# Mutational analysis of a nanobody designed against a bacterial calcium-binding protein

Target, a bacterial calcium-binding protein or one domain of it: MPQLVHTPNSQLAGLFTMMEDNLRLPFETEIFGLKVTVERIDLTEGDEIVAVCKRSGKRQKVPILDLSLPSPPPEGAEWIAAYRYWRRGLQ

Starting nanobody (VHH, 116 residues): EVQLVESGGGLVQPGRSLTLSCAASGFTLRGIDSGWYRQAPGKQRELVAAITDDGIYYADSVKGRFTISRDNAKNSIYLQMNSLRPEDTALYYCAAEVEEEGKIYWGQGTQVTVSS

Here is the predicted structure of the unmutated complex.
Amino acid sequence: MPQLVHTPNSQLAGLFTMMEDNLRLPFETEIFGLKVTVERIDLTEGDEIVAVCKRSGKRQKVPILDLSLPSPPPEGAEWIAAYRYWRRGLQ
Amino acid sequence: EVQLVESGGGLVQPGRSLTLSCAASGFTLRGIDSGWYRQAPGKQRELVAAITDDGIYYADSVKGRFTISRDNAKNSIYLQMNSLRPEDTALYYCAAEVEEEGKIYWGQGTQVTVSS
């Protein structure tokens, strides 16, 4: 039997591409009050855009919509807002 | 299976107190960075209080009014909220960073509403 290959929604893939192209990386933020560096973003097999965060040599993947943005926000953060709006429309 | 379940939210008058509880299952909270976030409508989710290996953190807006604690025997964390204000109205989430995956897990949230 052929193996099913995950293919993300085309609107999501477009949003991810725009975010990848325009979001200024890396940037710093905080998780549990501790400084982390957001190094890149990824699109998961679960159709979610995640931030790859580094703290003390360890990496963790955090849904980008769950992150607190720094003040001022990084250049390109409007694409995070666009993704949030798009995600709310699916609900 | 990792789960976090919040409880203790409700509607209270300004100046009153509430205690939120978060029971963890599928992992042991001891030694795990964990804490409470909150989100008011139209706002970004923000950290309220956390217990980490580096110590305990409180947001400036809650210092002196809120206290976070952990009970390792019950595998739970708590948020004691005193002198509640209308601006504390939010959906409160328990969160923990599970070491094996480095992933942050979130509960479903418990609503706190502070109103006259």

The target site comprised strand residues Ile31, Leu34, Glu48, Val50 and Lys58 to Pro63, loop residues Phe32, Gly33 and Leu67 to Leu69, and helical Asp66. All structures were computed, and every effect on binding is a prediction rather than a measurement. Residues are numbered sequentially along each chain, without an antibody numbering scheme. Each design was made from, and compared with, the best nanobody up to that point, termed the parent sequence.

## E101D

Predicted affinity after E101D stood about level with that of the starting sequence, which remained the parent. The mutation shortened an acidic CDR3 side chain while preserving its charge. Neither nanobody could be placed reliably on the target, so no contacts could be assigned.

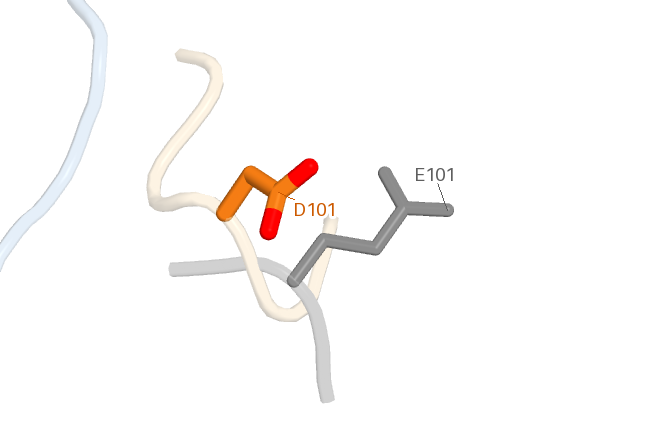
E101D, with the old side chain in gray and the new one in orange; target residues, blue in close-ups, are too distant to appear here. Only one of the repeated predictions is pictured each time, with dashes for its possible hydrogen bonds; the description keeps to bonds found in a majority of the models.

## Y57N/K103Y

Under Y57N/K103Y, modeled affinity rose sharply, and this design became the parent sequence. A defined binding pose emerged, in which Asn57 of CDR2 hydrogen-bonded to the backbone of target Phe32 and Tyr103 of CDR3 lay against target Lys61. A small amide suits an exposed backbone, and replacing binder Lys103 may have relieved repulsion from Lys61, but the contributions of the two mutations were not separated.

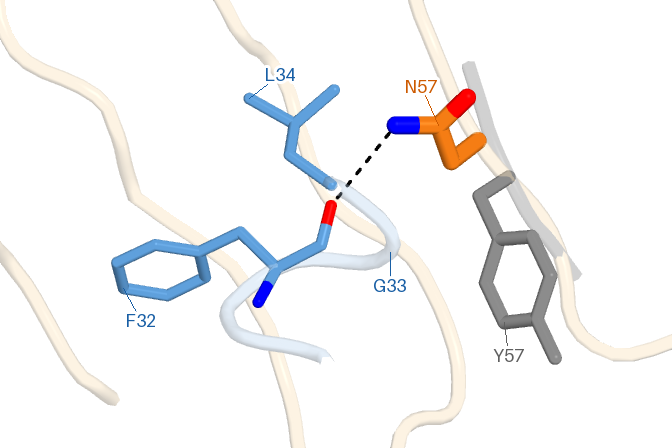
Y57N beside target Phe32, Gly33 and Leu34.

## G35V/E97L

G35V/E97L was a large predicted regression from the parent sequence and was discarded. In the parent, Gly35 of CDR1 grazed target Phe32 and Glu97 of CDR3 formed a salt bridge with target Arg55; the mutant had no reliable placement. Valine may have crowded Phe32, and leucine could not keep the charge pair, but either mutation could have been responsible.

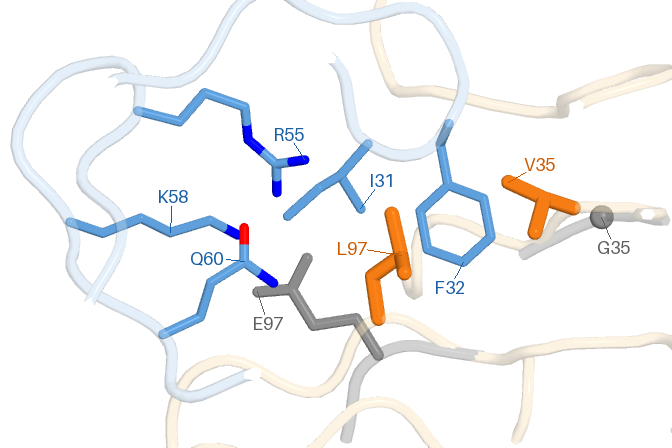
G35V/E97L laid onto the parent's pose, with target Ile31, Phe32, Arg55, Lys58 and Gln60.

## R30S/T52A

Compared with the parent sequence, R30S/T52A was computed to be roughly equivalent and was not retained. CDR1 position 30 made no persistent target contact as arginine or serine. In CDR2, Ala52 met target Leu34 as threonine had, suggesting that the hydroxyl was dispensable. Binder Asp53 gained a salt bridge with target Arg55 and binder Asp54 reached Leu34, without net benefit.

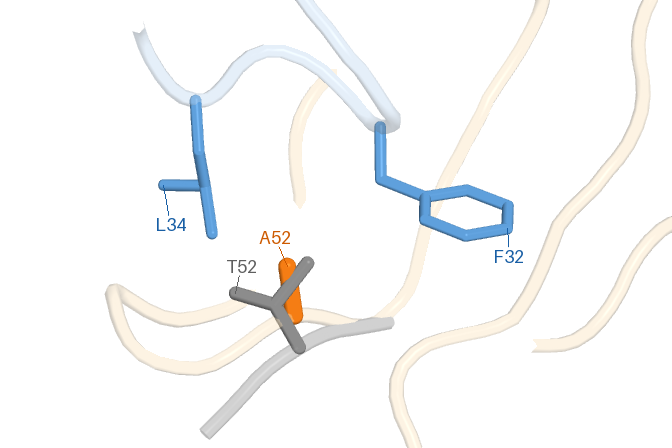
T52A with target Phe32 and Leu34.

## E97Y/I104Y

Carrying E97Y/I104Y, the binder was improved in predicted binding, and both CDR3 mutations were carried forward. Position 97 exchanged its salt bridge with target Arg55 for packing against Gln60. Whereas Ile104 had contacted only target Phe32, Tyr104 fitted among Ile31, Phe32, Gln60 and Val62, hydrogen-bonded to Gln60, and paired its backbone with that of Lys61.

Binder Tyr103 also gained contact with target Val50 and Pro63, and binder Asp54 with Leu34. Together, the new rings probably seated CDR3 more fully along the target strand.

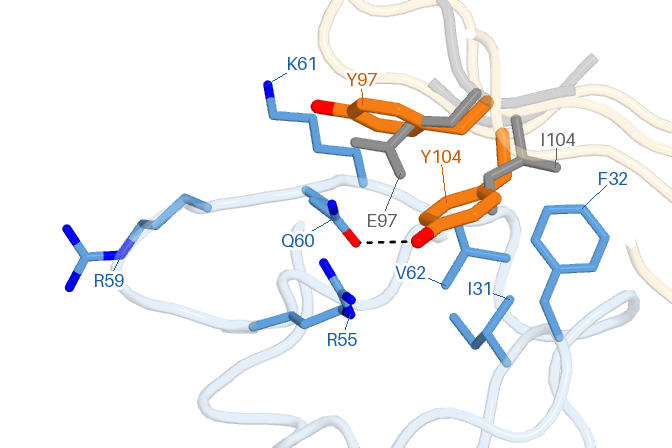
E97Y/I104Y with target Ile31, Phe32, Arg55 and Arg59 to Val62.

## S34T/Y104I

With S34T/Y104I, the nanobody was expected to bind less readily, and the parent sequence was kept. CDR1 position 34 only brushed target Phe32 as either residue. Ile104 retained just the contact with target Val62, losing the tyrosine's other packing and its hydrogen bonds.

Binder Tyr103 lost a hydrogen bond to target Glu48 and contact with Val50, while framework Trp106 traded contact with target Val62 for a hydrogen bond to Asp66. These changes pointed toward position 104, although S34T could not be excluded.

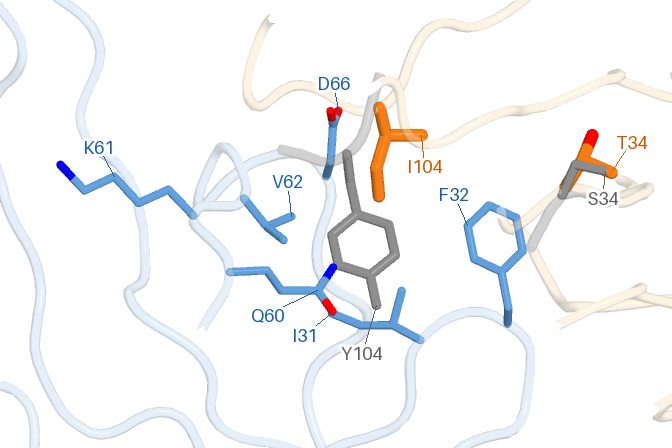
S34T/Y104I with target Ile31, Phe32, Gln60 to Val62 and Asp66.

## Y104F

Predicted affinity after Y104F stood below that of the parent sequence, so Tyr104 was retained. Phenylalanine still rested against target Ile31, Phe32 and Val62, but no longer engaged Gln60 or the Lys61 backbone. Hydrogen bonds also disappeared between binder Gly102 and target Lys61, binder Tyr103 and Glu48, and binder Gln44 and Leu69, though Trp106 gained one to target Asp66. The tyrosine hydroxyl thus appeared to help hold the surrounding interface in register.

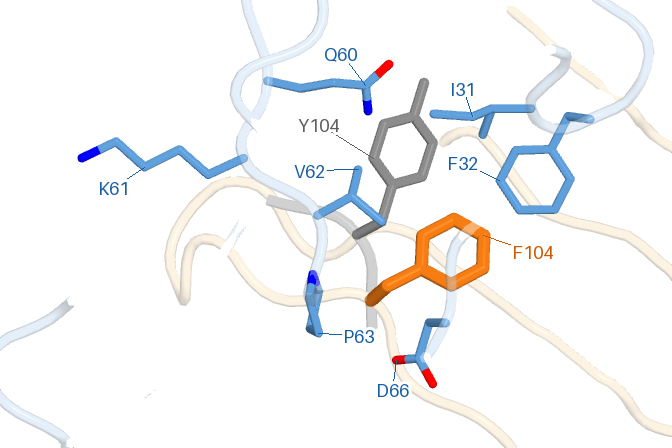
Y104F with target Ile31, Phe32, Gln60 to Pro63 and Asp66.

## D54E/N57F

Under the CDR2 pair D54E/N57F, computed affinity fell, and neither mutation was kept. Glu54 preserved the aspartate's contact with target Leu34 and its salt bridge with Arg55. Phe57 leaned on Leu34, but its ring could not reproduce the asparagine's hydrogen bond to the target Phe32 backbone. A salt bridge between binder Glu99 and target Lys58 was also lost. These polar losses offered a plausible explanation, though neither mutation was tested alone.

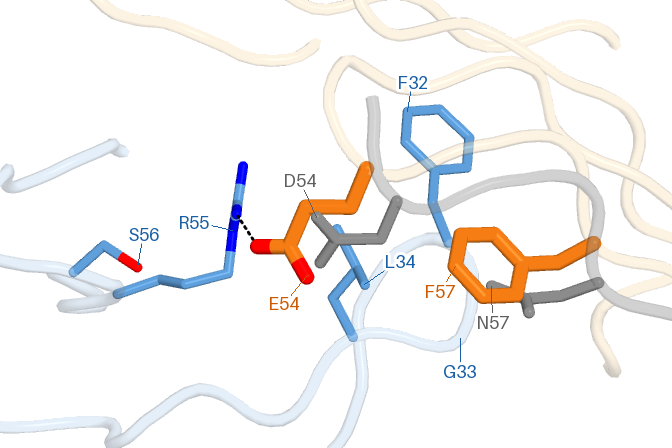
D54E/N57F with target Phe32 to Leu34, Arg55 and Ser56.

## Y97F

Y97F represented a regression in modeled binding and was not adopted. Both rings lay against target Gln60, so the contacts did not explain the difference. The hydroxyl may simply have suited the polar surroundings of this CDR3 position.

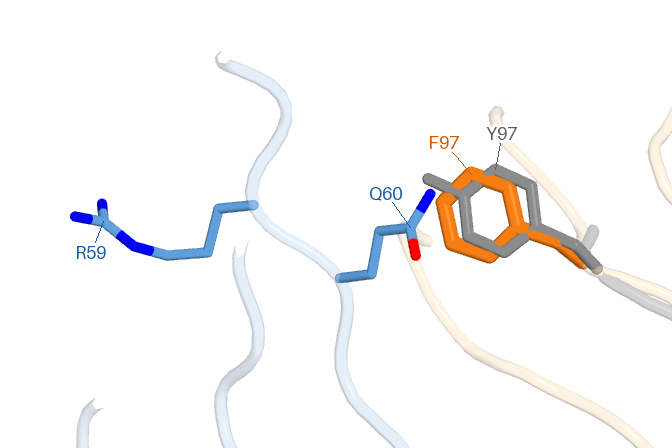
Y97F beside target Arg59 and Gln60.

## T52V/Y103F

Relative to the parent sequence, T52V/Y103F was predicted to bind better, and it became the new parent. Val52 maintained contact with target Leu34, although binder Asp54 lost it. Phe103 gave up the hydrogen bond to target Glu48 while remaining against Val50, Lys61 and Pro63. Each mutation removed a hydroxyl beside largely nonpolar side chains, which may have lowered the cost of shedding water. Neither could be credited individually.

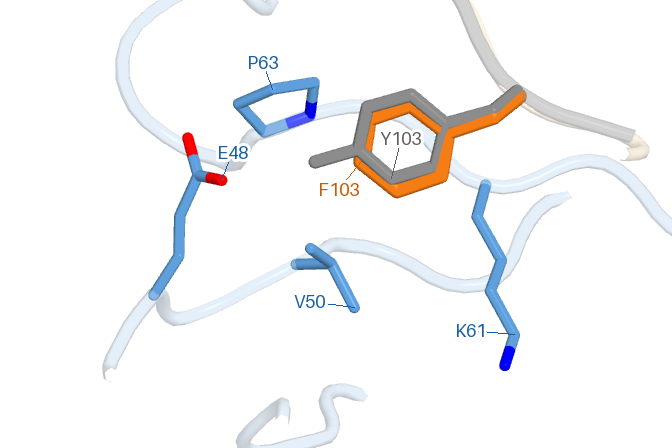
Y103F with target Glu48, Val50, Lys61 and Pro63.

## Y104V

Carrying Y104V, the binder was severely impaired in predicted binding, and the mutation was dropped. Valine kept contact with target Phe32 and Val62 and the backbone bond to Lys61, but reached neither Ile31 nor Gln60. Binder Trp106 also left Val62.

A new salt bridge from binder Asp53 to target Lys58 and a hydrogen bond from binder Tyr97 to the Arg59 backbone did not compensate. Backbone pairing apparently could not substitute for a large ring with a polar tip.

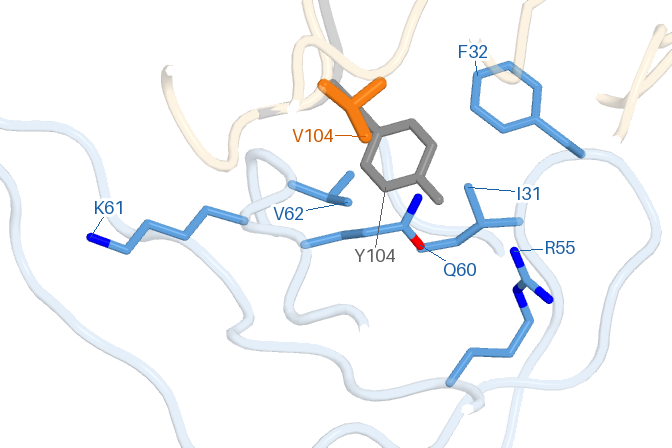
Y104V with target Ile31, Phe32, Arg55 and Gln60 to Val62.

## S34I/G35Y

With S34I/G35Y, the nanobody was expected to bind far less readily, and the parent sequence stood. Both small CDR1 residues had made only glancing contact with target Phe32, and enlarging them left no well-defined complex. As with G35V/E97L, added bulk may have filled the space that Phe32 occupied, although Gly35 was not changed alone in either design.

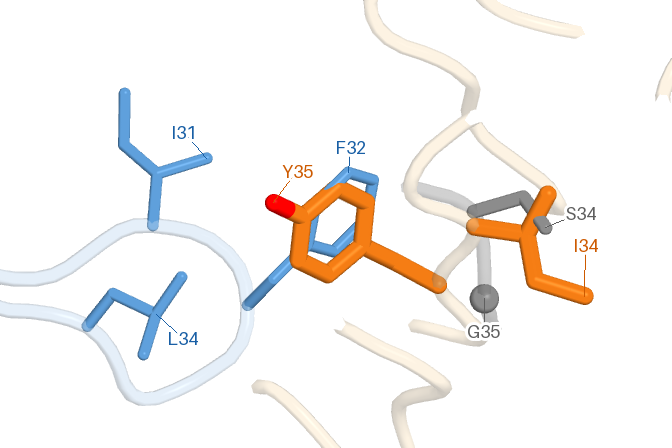
S34I/G35Y laid onto the parent's pose, with target Ile31, Phe32 and Leu34.

## F103E

Computed affinity after F103E stood far below that of the parent sequence, and Phe103 was retained. The ring had covered target Val50, Lys61 and Pro63, whereas glutamate found no lasting partner. The backbone bonds from binder Gly102 and Tyr104 to Lys61 were lost, as was contact between binder Trp106 and target Val62. A carboxylate was probably ill suited to this nonpolar patch beside target Glu48, and the ring seemed to support the adjacent backbone pairing.

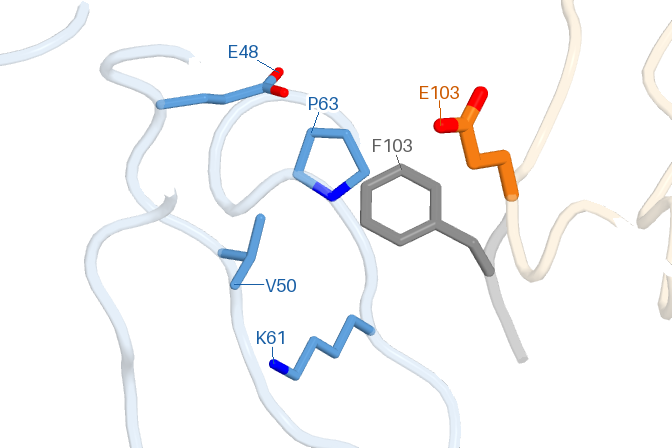
F103E with target Glu48, Val50, Lys61 and Pro63.

## V52L

Under V52L, predicted affinity hardly moved, and Val52 stayed in the parent sequence. The longer leucine reached target Phe32 as well as Leu34, with no evident advantage. Together with the earlier alanine design, this suggested that position 52 tolerated a range of aliphatic sizes.

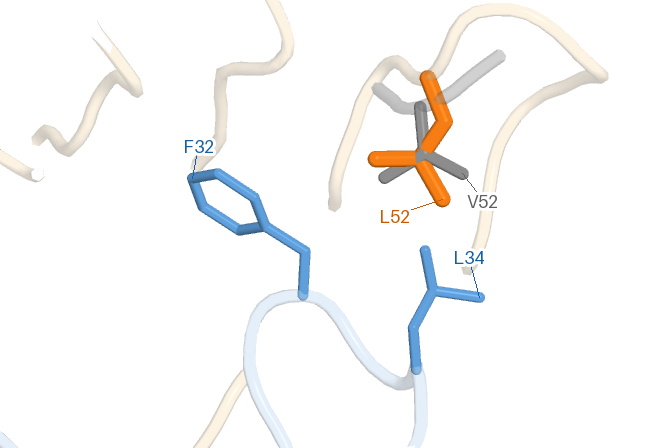
V52L with target Phe32 and Leu34.

## G102E

G102E was a predicted improvement on the parent sequence and was carried forward. Glu102 preserved the glycine's backbone hydrogen bond with target Lys61 and added a salt bridge with Arg59, the likely source of the gain. Glutamate thus had opposite effects at adjacent CDR3 positions, consistent with neighboring side chains in an extended segment facing different surfaces.

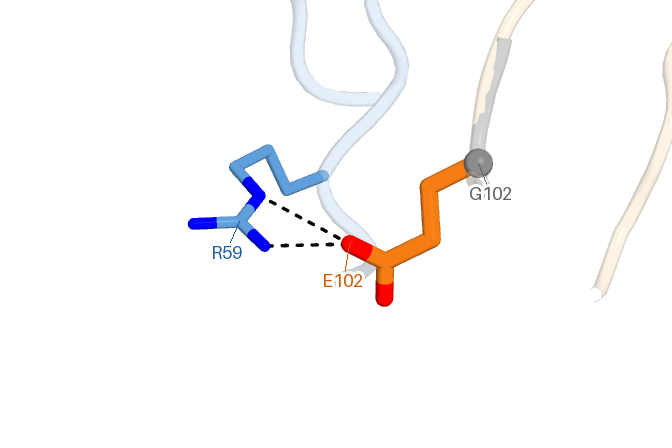
G102E beside target Arg59.

## N57Y/F103S

Against the parent sequence, N57Y/F103S was computed to bind far worse and was discarded. Binder Asn57 had bonded to the target Phe32 backbone, and Phe103 had rested on target Val50, Lys61 and Pro63. With both replaced, the nanobody no longer adopted a dependable pose. Serine was probably too small and polar for that patch, and tyrosine may have been too bulky to replace the amide, but their effects were not separated.

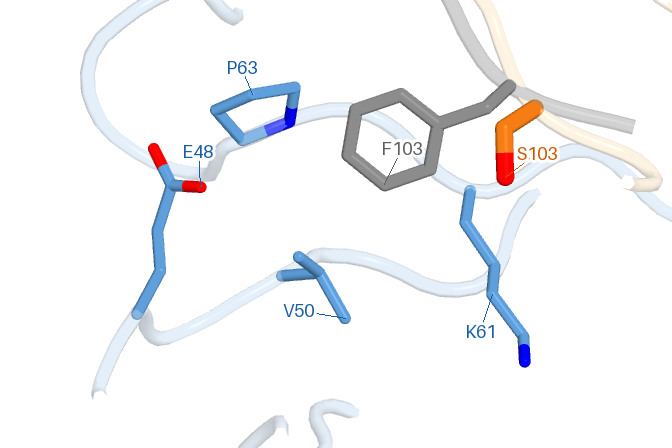
F103S with target Glu48, Val50, Lys61 and Pro63.

## Final design and target preferences

The best design overall carried T52V/Y57N/E97Y/G102E/K103F/I104Y. It had a confidently modeled interface and was predicted to bind far better than the starting nanobody.

Final sequence: EVQLVESGGGLVQPGRSLTLSCAASGFTLRGIDSGWYRQAPGKQRELVAAIVDDGINYADSVKGRFTISRDNAKNSIYLQMNSLRPEDTALYYCAAYVEEEEFYYWGQGTQVTVSS

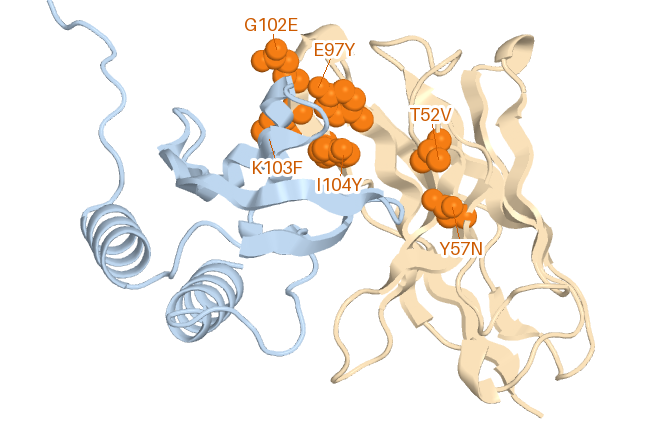
The final complex, with the target in pale blue, the binder in pale orange and side chains differing from the start as orange spheres.

The predictions favored a CDR3 that paired its backbone with target Lys61 and matched the side chains around it. This meant glutamate at 102 facing Arg59, an aromatic ring at 103 over Val50, Lys61 and Pro63, and tyrosine at 104, spanning Ile31, Phe32 and Val62 while bonding to Gln60. Tyrosine was also preferred to phenylalanine at 97.

Target Phe32 formed the other focus, surrounded by binder Asp33, Tyr37, Leu47, Ala50 and Ala95, with its backbone bonded by Tyr37 and Asn57. Favored designs kept asparagine at 57 and small residues at 34 and 35, although that evidence came from paired mutations. Position 52 accepted several aliphatic side chains against target Leu34. Unmutated framework residues completed the interface: Gln44 met target Ser68 and Leu69, Arg45 formed a salt bridge with Asp66, and Trp106 lay against Val62 and Asp66.

The predictions argued against bulk at binder position 35, aromatic rings at 57, charged or small polar residues at 103, and loss of either the ring or the hydroxyl at 104.